Student: How does a binder grip a site where greasy side chains lie exposed on strands, bordered by loops bearing aspartate and asparagine? The target is the FAS1 domain of the cell surface glycolipoprotein MPB83 from Mycobacterium bovis.

Target sequence: QDPVATAASNNPMLSTLTSALSGKLNPDVNLVDTLNGGEYTVFAPTNAAFDKLPAATIDQLKTDAKLLSSILTYHVIAGQASPSRIDGTHQTLQGADLTVIGARDDLMVNNAGLVCGGVHTANATVYMIDTVL

Starting minibinder, 70 residues: GFRSRRDYLRFMRRMYRVAKTKEEFRREIERAARAGELTEREARTFLYYLEEKGYTINEVMLAFYRKYFQ

Co-folded model of the target and the binder:
């Protein structure tokens, strides 16, 4: 079973996220070792979720490492949380809180809906979401 | 009213689409109550959390969920 960054890189629906995590979108931002090196819950926006962002925003992420890192770390909480335990308010690695409401296949993460949830990797539980948080 | 957890999540998704500020949220709750989509008690509960407790929209949505769906 692969660590989370490797598992994401093998999922074609997560190619934009993988580029953002791995230095391909912005060479100053690479979170692969961080995300593979701990126990996490990751809210992973799909390519369709990223497509909702304005083109100007995507261009900004290519050069603004602080903004990109802030966005990416906002999608991560410490510890693995199963679908039965994930609801509530959680502090993200970025520092600000996010709110999960619902259970199992019917979850909202802030304003994002669940695409696919509770996917286990070697070190993380991944919830694929339809909107960048 | 809400018939199920899923029904509430559909309401949440709609609220996030149409209400970006607390004022927009309040107006939409009031509209939904007038339209019969929410009971008066449900609307008062949303507005209590929003205005009396001073919660953010996310906190209002979570607090309501926990009160009615545990």

Tutor: It has to cover the nonpolar surface while giving the polar rim suitable partners. The binder's L9 and M12 on helix 1, and L62 and Y65 on helix 4, gather around target I101. Its R6, R13 and R66 pair with target D106, D130 and D87, respectively. All structures and outcomes here are computed, so experiments might show something different.

Student: Is the M12A, Y49F variant a stronger binder?

Tutor: Yes, slightly stronger in the prediction, and both mutations carry forward. Binder M12 lies against target I101 and M108, while the smaller alanine reaches only M108. Binder position 49, on helix 3, has no lasting contact either way. The contacts don't explain the gain, and neither mutation can claim it alone.

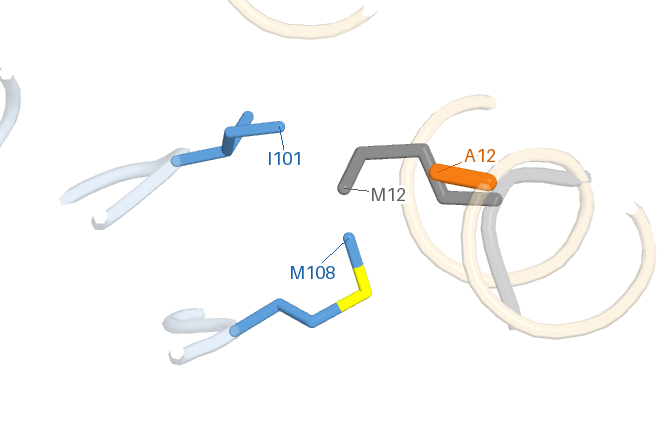
M12A beside target I101 and M108, with the old side chain gray, the new one orange and target residues blue. These views use one predicted model apiece and draw its polar contacts as dashes; only those that persist from model to model count as bonds in the text.

Student: Judge M15I, T39S and Y55F together: does binding drop?

Tutor: No, predicted binding holds steady, and the best design so far stays. These binder positions don't engage the target before or after, which may be why conservative swaps are tolerated.

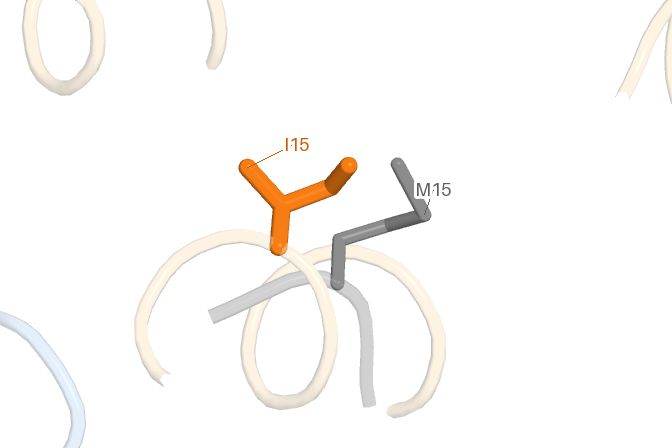
M15I, with no target residue close enough to draw.

Student: Is the trial with S4G, R41E and T56P an improvement or a regression?

Tutor: A predicted improvement, and all three are kept. None contacts the target steadily, but binder L9 gains contact with target M108, binder R13 reaches target A112, and binder N58 hydrogen-bonds to target T99. Glycine and proline in loops could adjust how the helices sit, though no mutation is isolated.

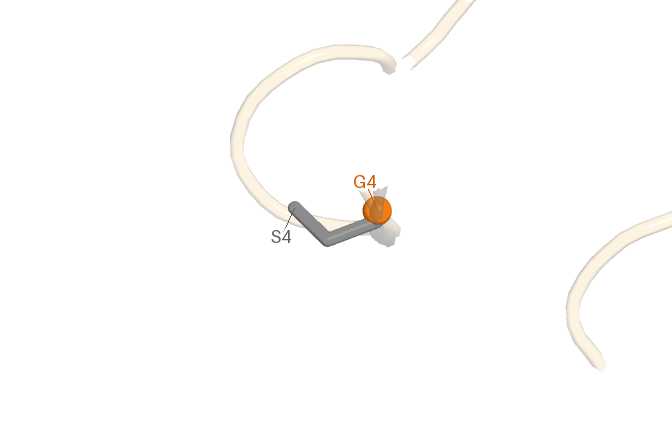
S4G, with no target residue within drawing range.

Student: Are R5K, A12V and Y16F bad news for binding?

Tutor: Yes, predicted binding suffers, so they are dropped. Binder position 5 loses a faint touch on target D106, and V12 grazes target I101 where alanine rested on M108. Binder F16, lacking tyrosine's hydroxyl, stays against target N110 and N111 but loses M108. Any of these could be responsible.

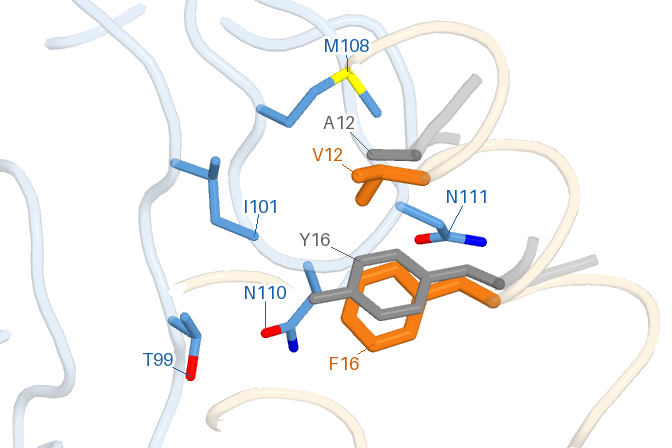
Y16F and A12V with target T99, I101, M108, N110 and N111.

Student: Do D7E and T39S make a stronger binder?

Tutor: No, it is expected to bind about as well, and neither is kept. Both preserve their side chain's character, acidic or hydroxyl-bearing, at binder positions without a stable target contact.

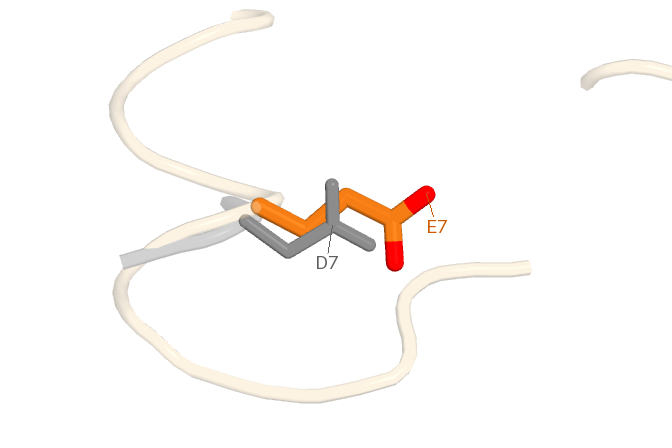
D7E, with no target residue near enough to show.

Student: Judge R13L with Q70K: does binding drop?

Tutor: Yes, predicted binding drops sharply, and the pair is discarded. Binder R13 lies against target M108 and A112, hydrogen-bonds to the N111 backbone and pairs with D130. Leucine's side chain can make neither polar bond. Binder Q70, which hydrogen-bonds to target D87, changes too. The variant cannot be placed reliably, so its contacts are unknown.

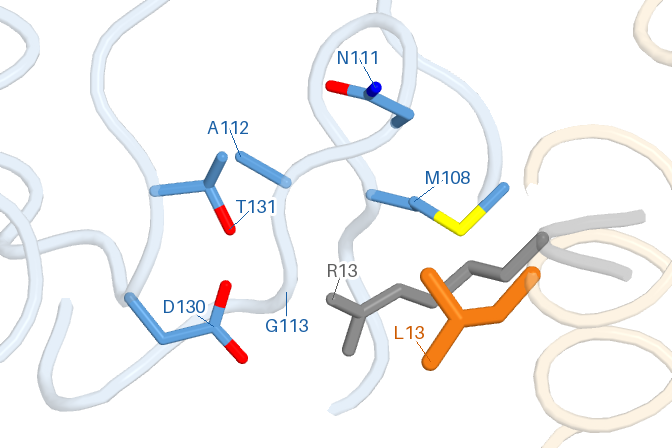
R13L among target M108, N111, A112 and D130.

Student: Is the R6E, Y65F, R66Y variant an improvement or a regression?

Tutor: A large predicted regression, with no trustworthy pose, so it is set aside. Binder R6 and R66 form salt bridges with target D106 and D87. Glutamate reverses one charge and tyrosine removes the other, plausibly a poor match for those acidic loops. Binder Y65, against target I101 and G102, also loses its hydroxyl, so the cause isn't isolated.

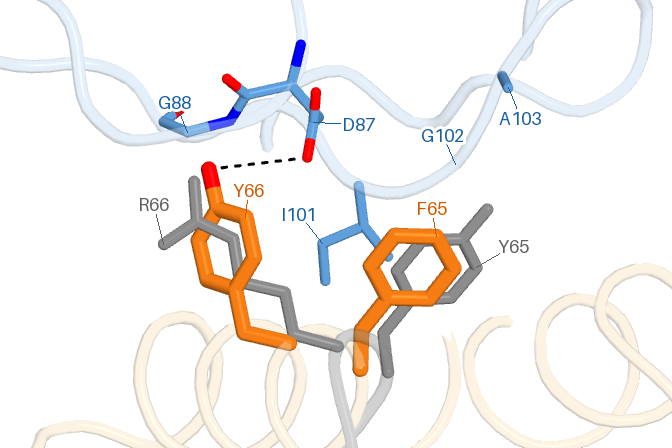
Y65F and R66Y near target D87, G88, I101 and G102.

Student: Are A12T, R13N and Y16L bad news?

Tutor: Yes, modelled binding suffers badly, and none is kept. In the best design so far, all three binder positions touch target M108. Threonine adds polarity there, asparagine probably lacks arginine's reach toward target N111 and D130, and leucine removes the ring beside target N110. With no dependable pose, these remain inferences.

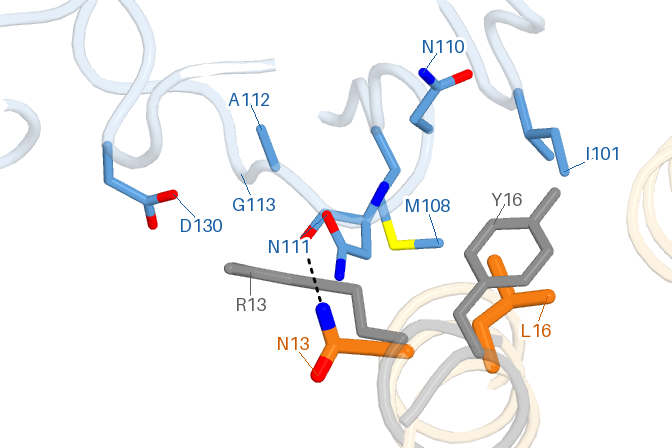
R13N and Y16L with target M108, N110, N111 and D130.

Student: Is K53P a stronger binder?

Tutor: No, it is predicted to be weaker, and lysine stays. Neither residue holds a target contact, but this position is in the binder's helix 3, and proline lacks the backbone hydrogen that helices use. A distortion might explain why binder Q70 loses its bond to target D87.

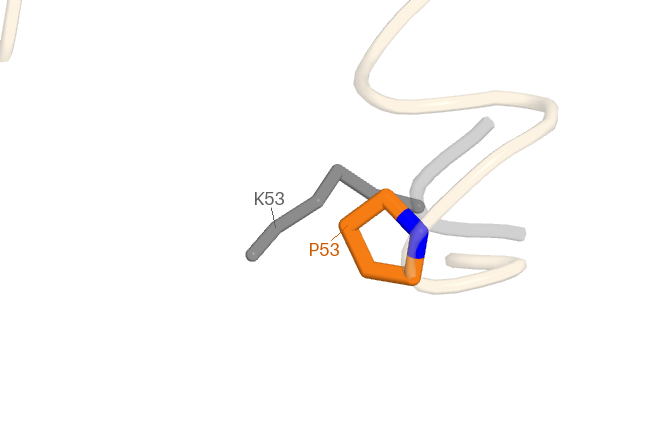
K53P, with no target residue close enough to draw.

Student: Judge L62E, Y65R and R66Y: does binding drop?

Tutor: Yes, steeply in the prediction, and they are discarded. Binder L62 covers target G88, T99 and I101, and binder Y65 covers I101 and G102. Burying charges there would probably be costly, and the salt bridge from binder R66 to target D87 goes too. The new pose is too uncertain to interpret.

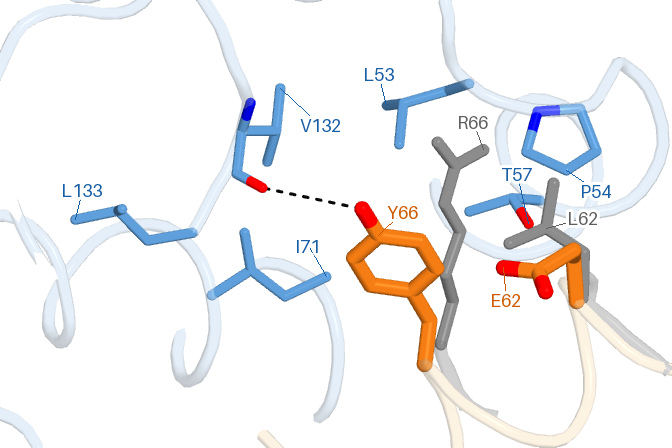
L62E and R66Y, with the old binder laid onto the new pose, near target L53, P54, T57, I71, V132 and L133.

Student: Is L9I with A12V an improvement or a regression?

Tutor: A predicted regression, so the pair is dropped. Binder L9 touches target I101, D106, L107 and M108, and isoleucine loses L107, perhaps because it branches closer to the backbone. Binder V12 only brushes target I101 and M108. This trial cannot separate the two effects.

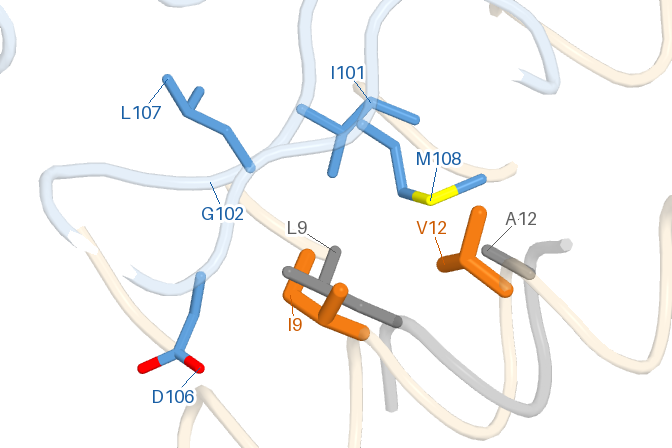
L9I and A12V beside target I101, D106, L107 and M108.

Student: Frankly, are R13Q and Y65A bad news for binding?

Tutor: No, the prediction is neutral, and the best design so far stays. Binder Q13 gives up the salt bridge to target D130 but retains M108 and the N111 backbone bond. Binder A65 merely grazes target I101. So neither that bridge nor that ring seems essential. Glutamine may offer a combination of reach and hydrogen bonding that leucine and asparagine lack, though both came with other mutations.

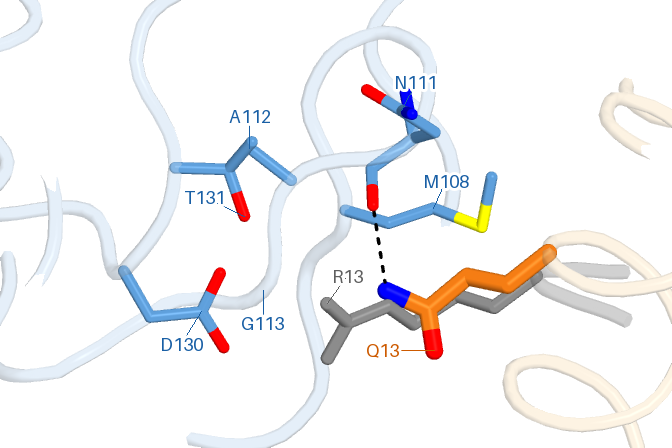
R13Q among target M108, N111, A112 and D130.

Student: Is E30R a stronger binder?

Tutor: No, computed binding is about the same, and it isn't kept. This charge reversal sits on the binder's helix 2, where neither side chain has a steady target partner.

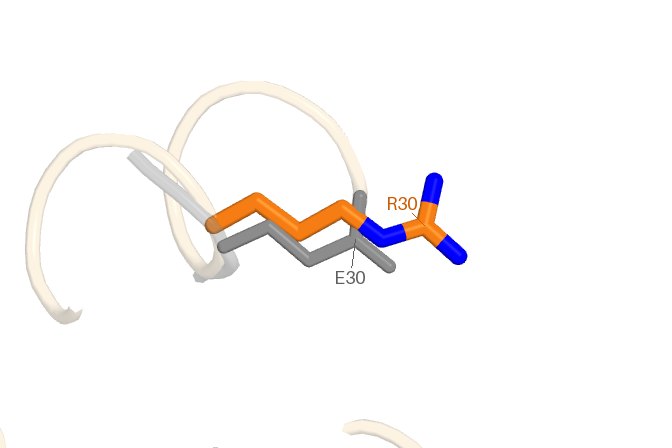
E30R, with no target residue within drawing range.

Student: Judge M61F: does binding drop?

Tutor: No, it holds steady in the prediction, and methionine stays. At this spot on the binder's helix 4, both side chains only skim target I101, so the ring apparently adds little useful surface.

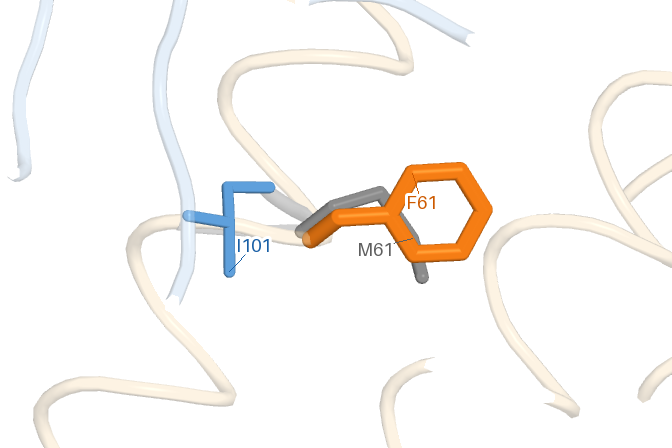
M61F beside target I101.

Student: Is L9F an improvement or a regression?

Tutor: A slight predicted regression, so leucine remains. Binder F9 touches the same target residues, but binder R6 no longer rests against target D106, and binder E59 loses its hydrogen bond to target T89. The bulkier ring may nudge the surrounding interface out of place.

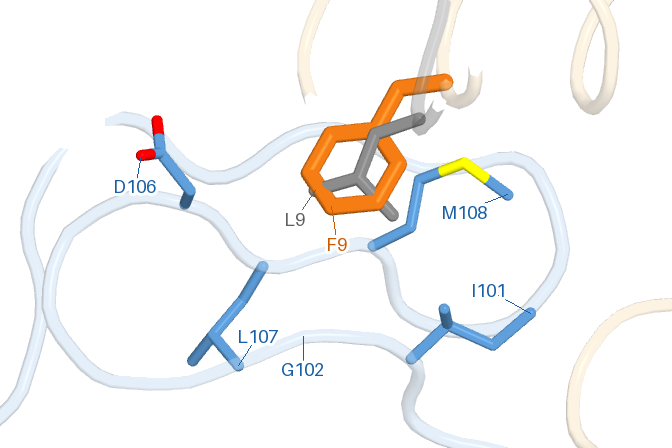
L9F with target I101, D106, L107 and M108.

Student: Are E30R, K53P and Y55M bad news?

Tutor: Yes, predicted binding suffers slightly, and none carries forward. These binder positions lack steady target contacts before and after. Since E30R alone is neutral and K53P alone is unfavorable, proline is the likeliest cause.

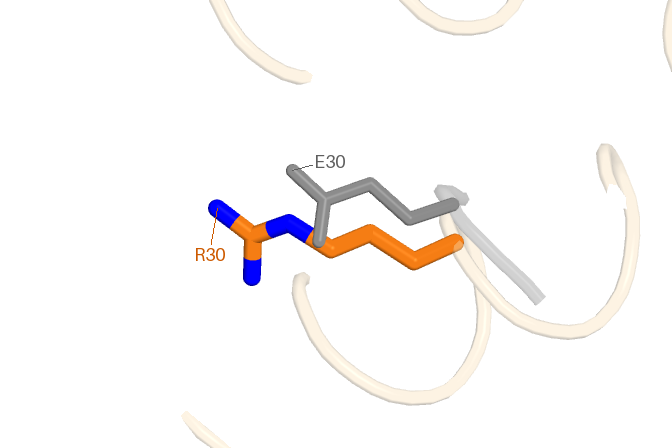
E30R, with no target residue near enough to show.

Student: Is A12V by itself a stronger binder?

Tutor: Yes, it is predicted to be stronger and becomes the best design so far. Binder A12 rests on target M108, whereas valine lightly touches both I101 and M108. A little more nonpolar bulk may suit that gap, though such faint contacts hardly explain the gain. The earlier losses involving A12V therefore probably reflect its companion mutations or the combinations.

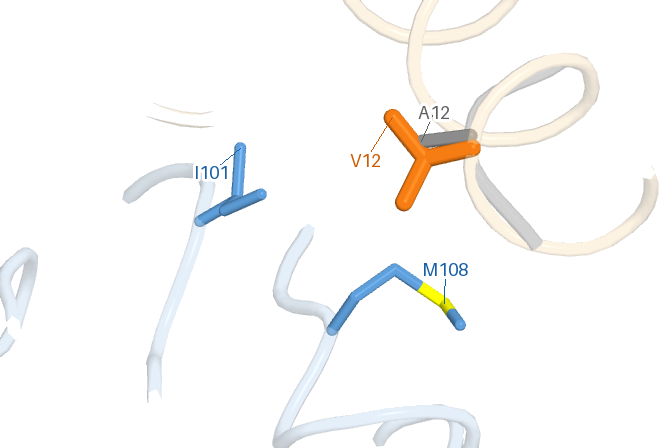
A12V beside target I101 and M108.

Student: Judge Y16R with G54A: does binding drop?

Tutor: Yes, predicted binding falls a long way, and both are discarded. Binder R16 keeps tyrosine's contacts with target N110 and N111 and even adds a hydrogen bond to the N110 backbone, while binder N58 loses its bond to target T99. Arginine may replace the ring poorly, or alanine may strain the binder's loop at position 54, which has no steady target contact. An added hydrogen bond doesn't guarantee a gain.

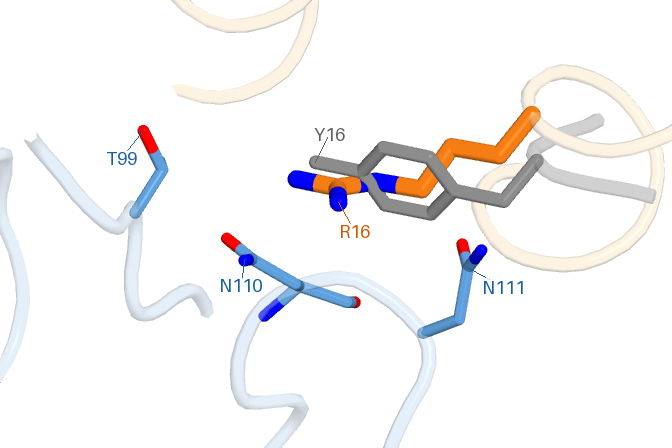
Y16R near target T99, N110 and N111.

Student: Is V12A with E51D an improvement or a regression?

Tutor: A predicted regression, so neither is kept. Binder A12 settles back on target M108 and loses valine's light touch on I101, while binder position 51 makes no lasting contact in either form. This fits a preference for valine, although E51D may contribute.

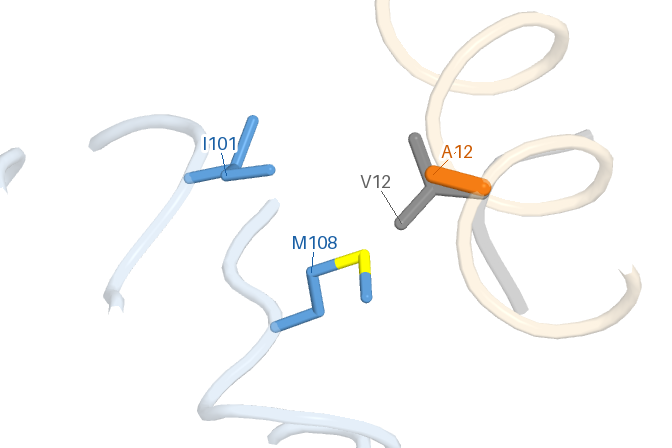
V12A beside target I101 and M108.

Student: Which design is best overall?

Tutor: The one carrying S4G, M12V, R41E, Y49F and T56P relative to the start. It is predicted to bind far better than the starting design, with moderate confidence in its interface.

Final sequence: GFRGRRDYLRFVRRMYRVAKTKEEFRREIERAARAGELTEEEARTFLYFLEEKGYPINEVMLAFYRKYFQ

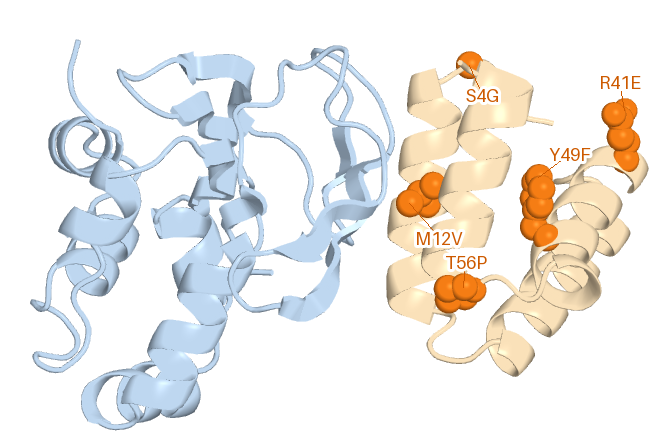
The whole final complex, with the target pale blue, the binder pale orange and side chains that differ from the start as orange spheres.

Student: So what does this target want from a binder?

Tutor: The predictions favor well-fitted nonpolar side chains from helices 1 and 4 over target I101 and M108. The clearest evidence is for valine over alanine at binder position 12 and, slightly, leucine over phenylalanine at 9. Binder L62 covers the same patch, and binder Y16 lies against target N110 and N111, though both are changed only alongside other positions. The ring at binder position 65 appears dispensable.

Around the rim, the predictions favor keeping binder R6 and R66 opposite target D106 and D87, again on evidence from combined mutations. Binder position 13 seems to need a long hydrogen-bond donor, arginine or glutamine. Binder N58, E59 and Q70 add hydrogen bonds to target T99, T89 and D87, respectively. The things to avoid appear to be charge over the nonpolar patch, an acid facing the target's aspartates, and proline at position 53 in the binder's helix 3.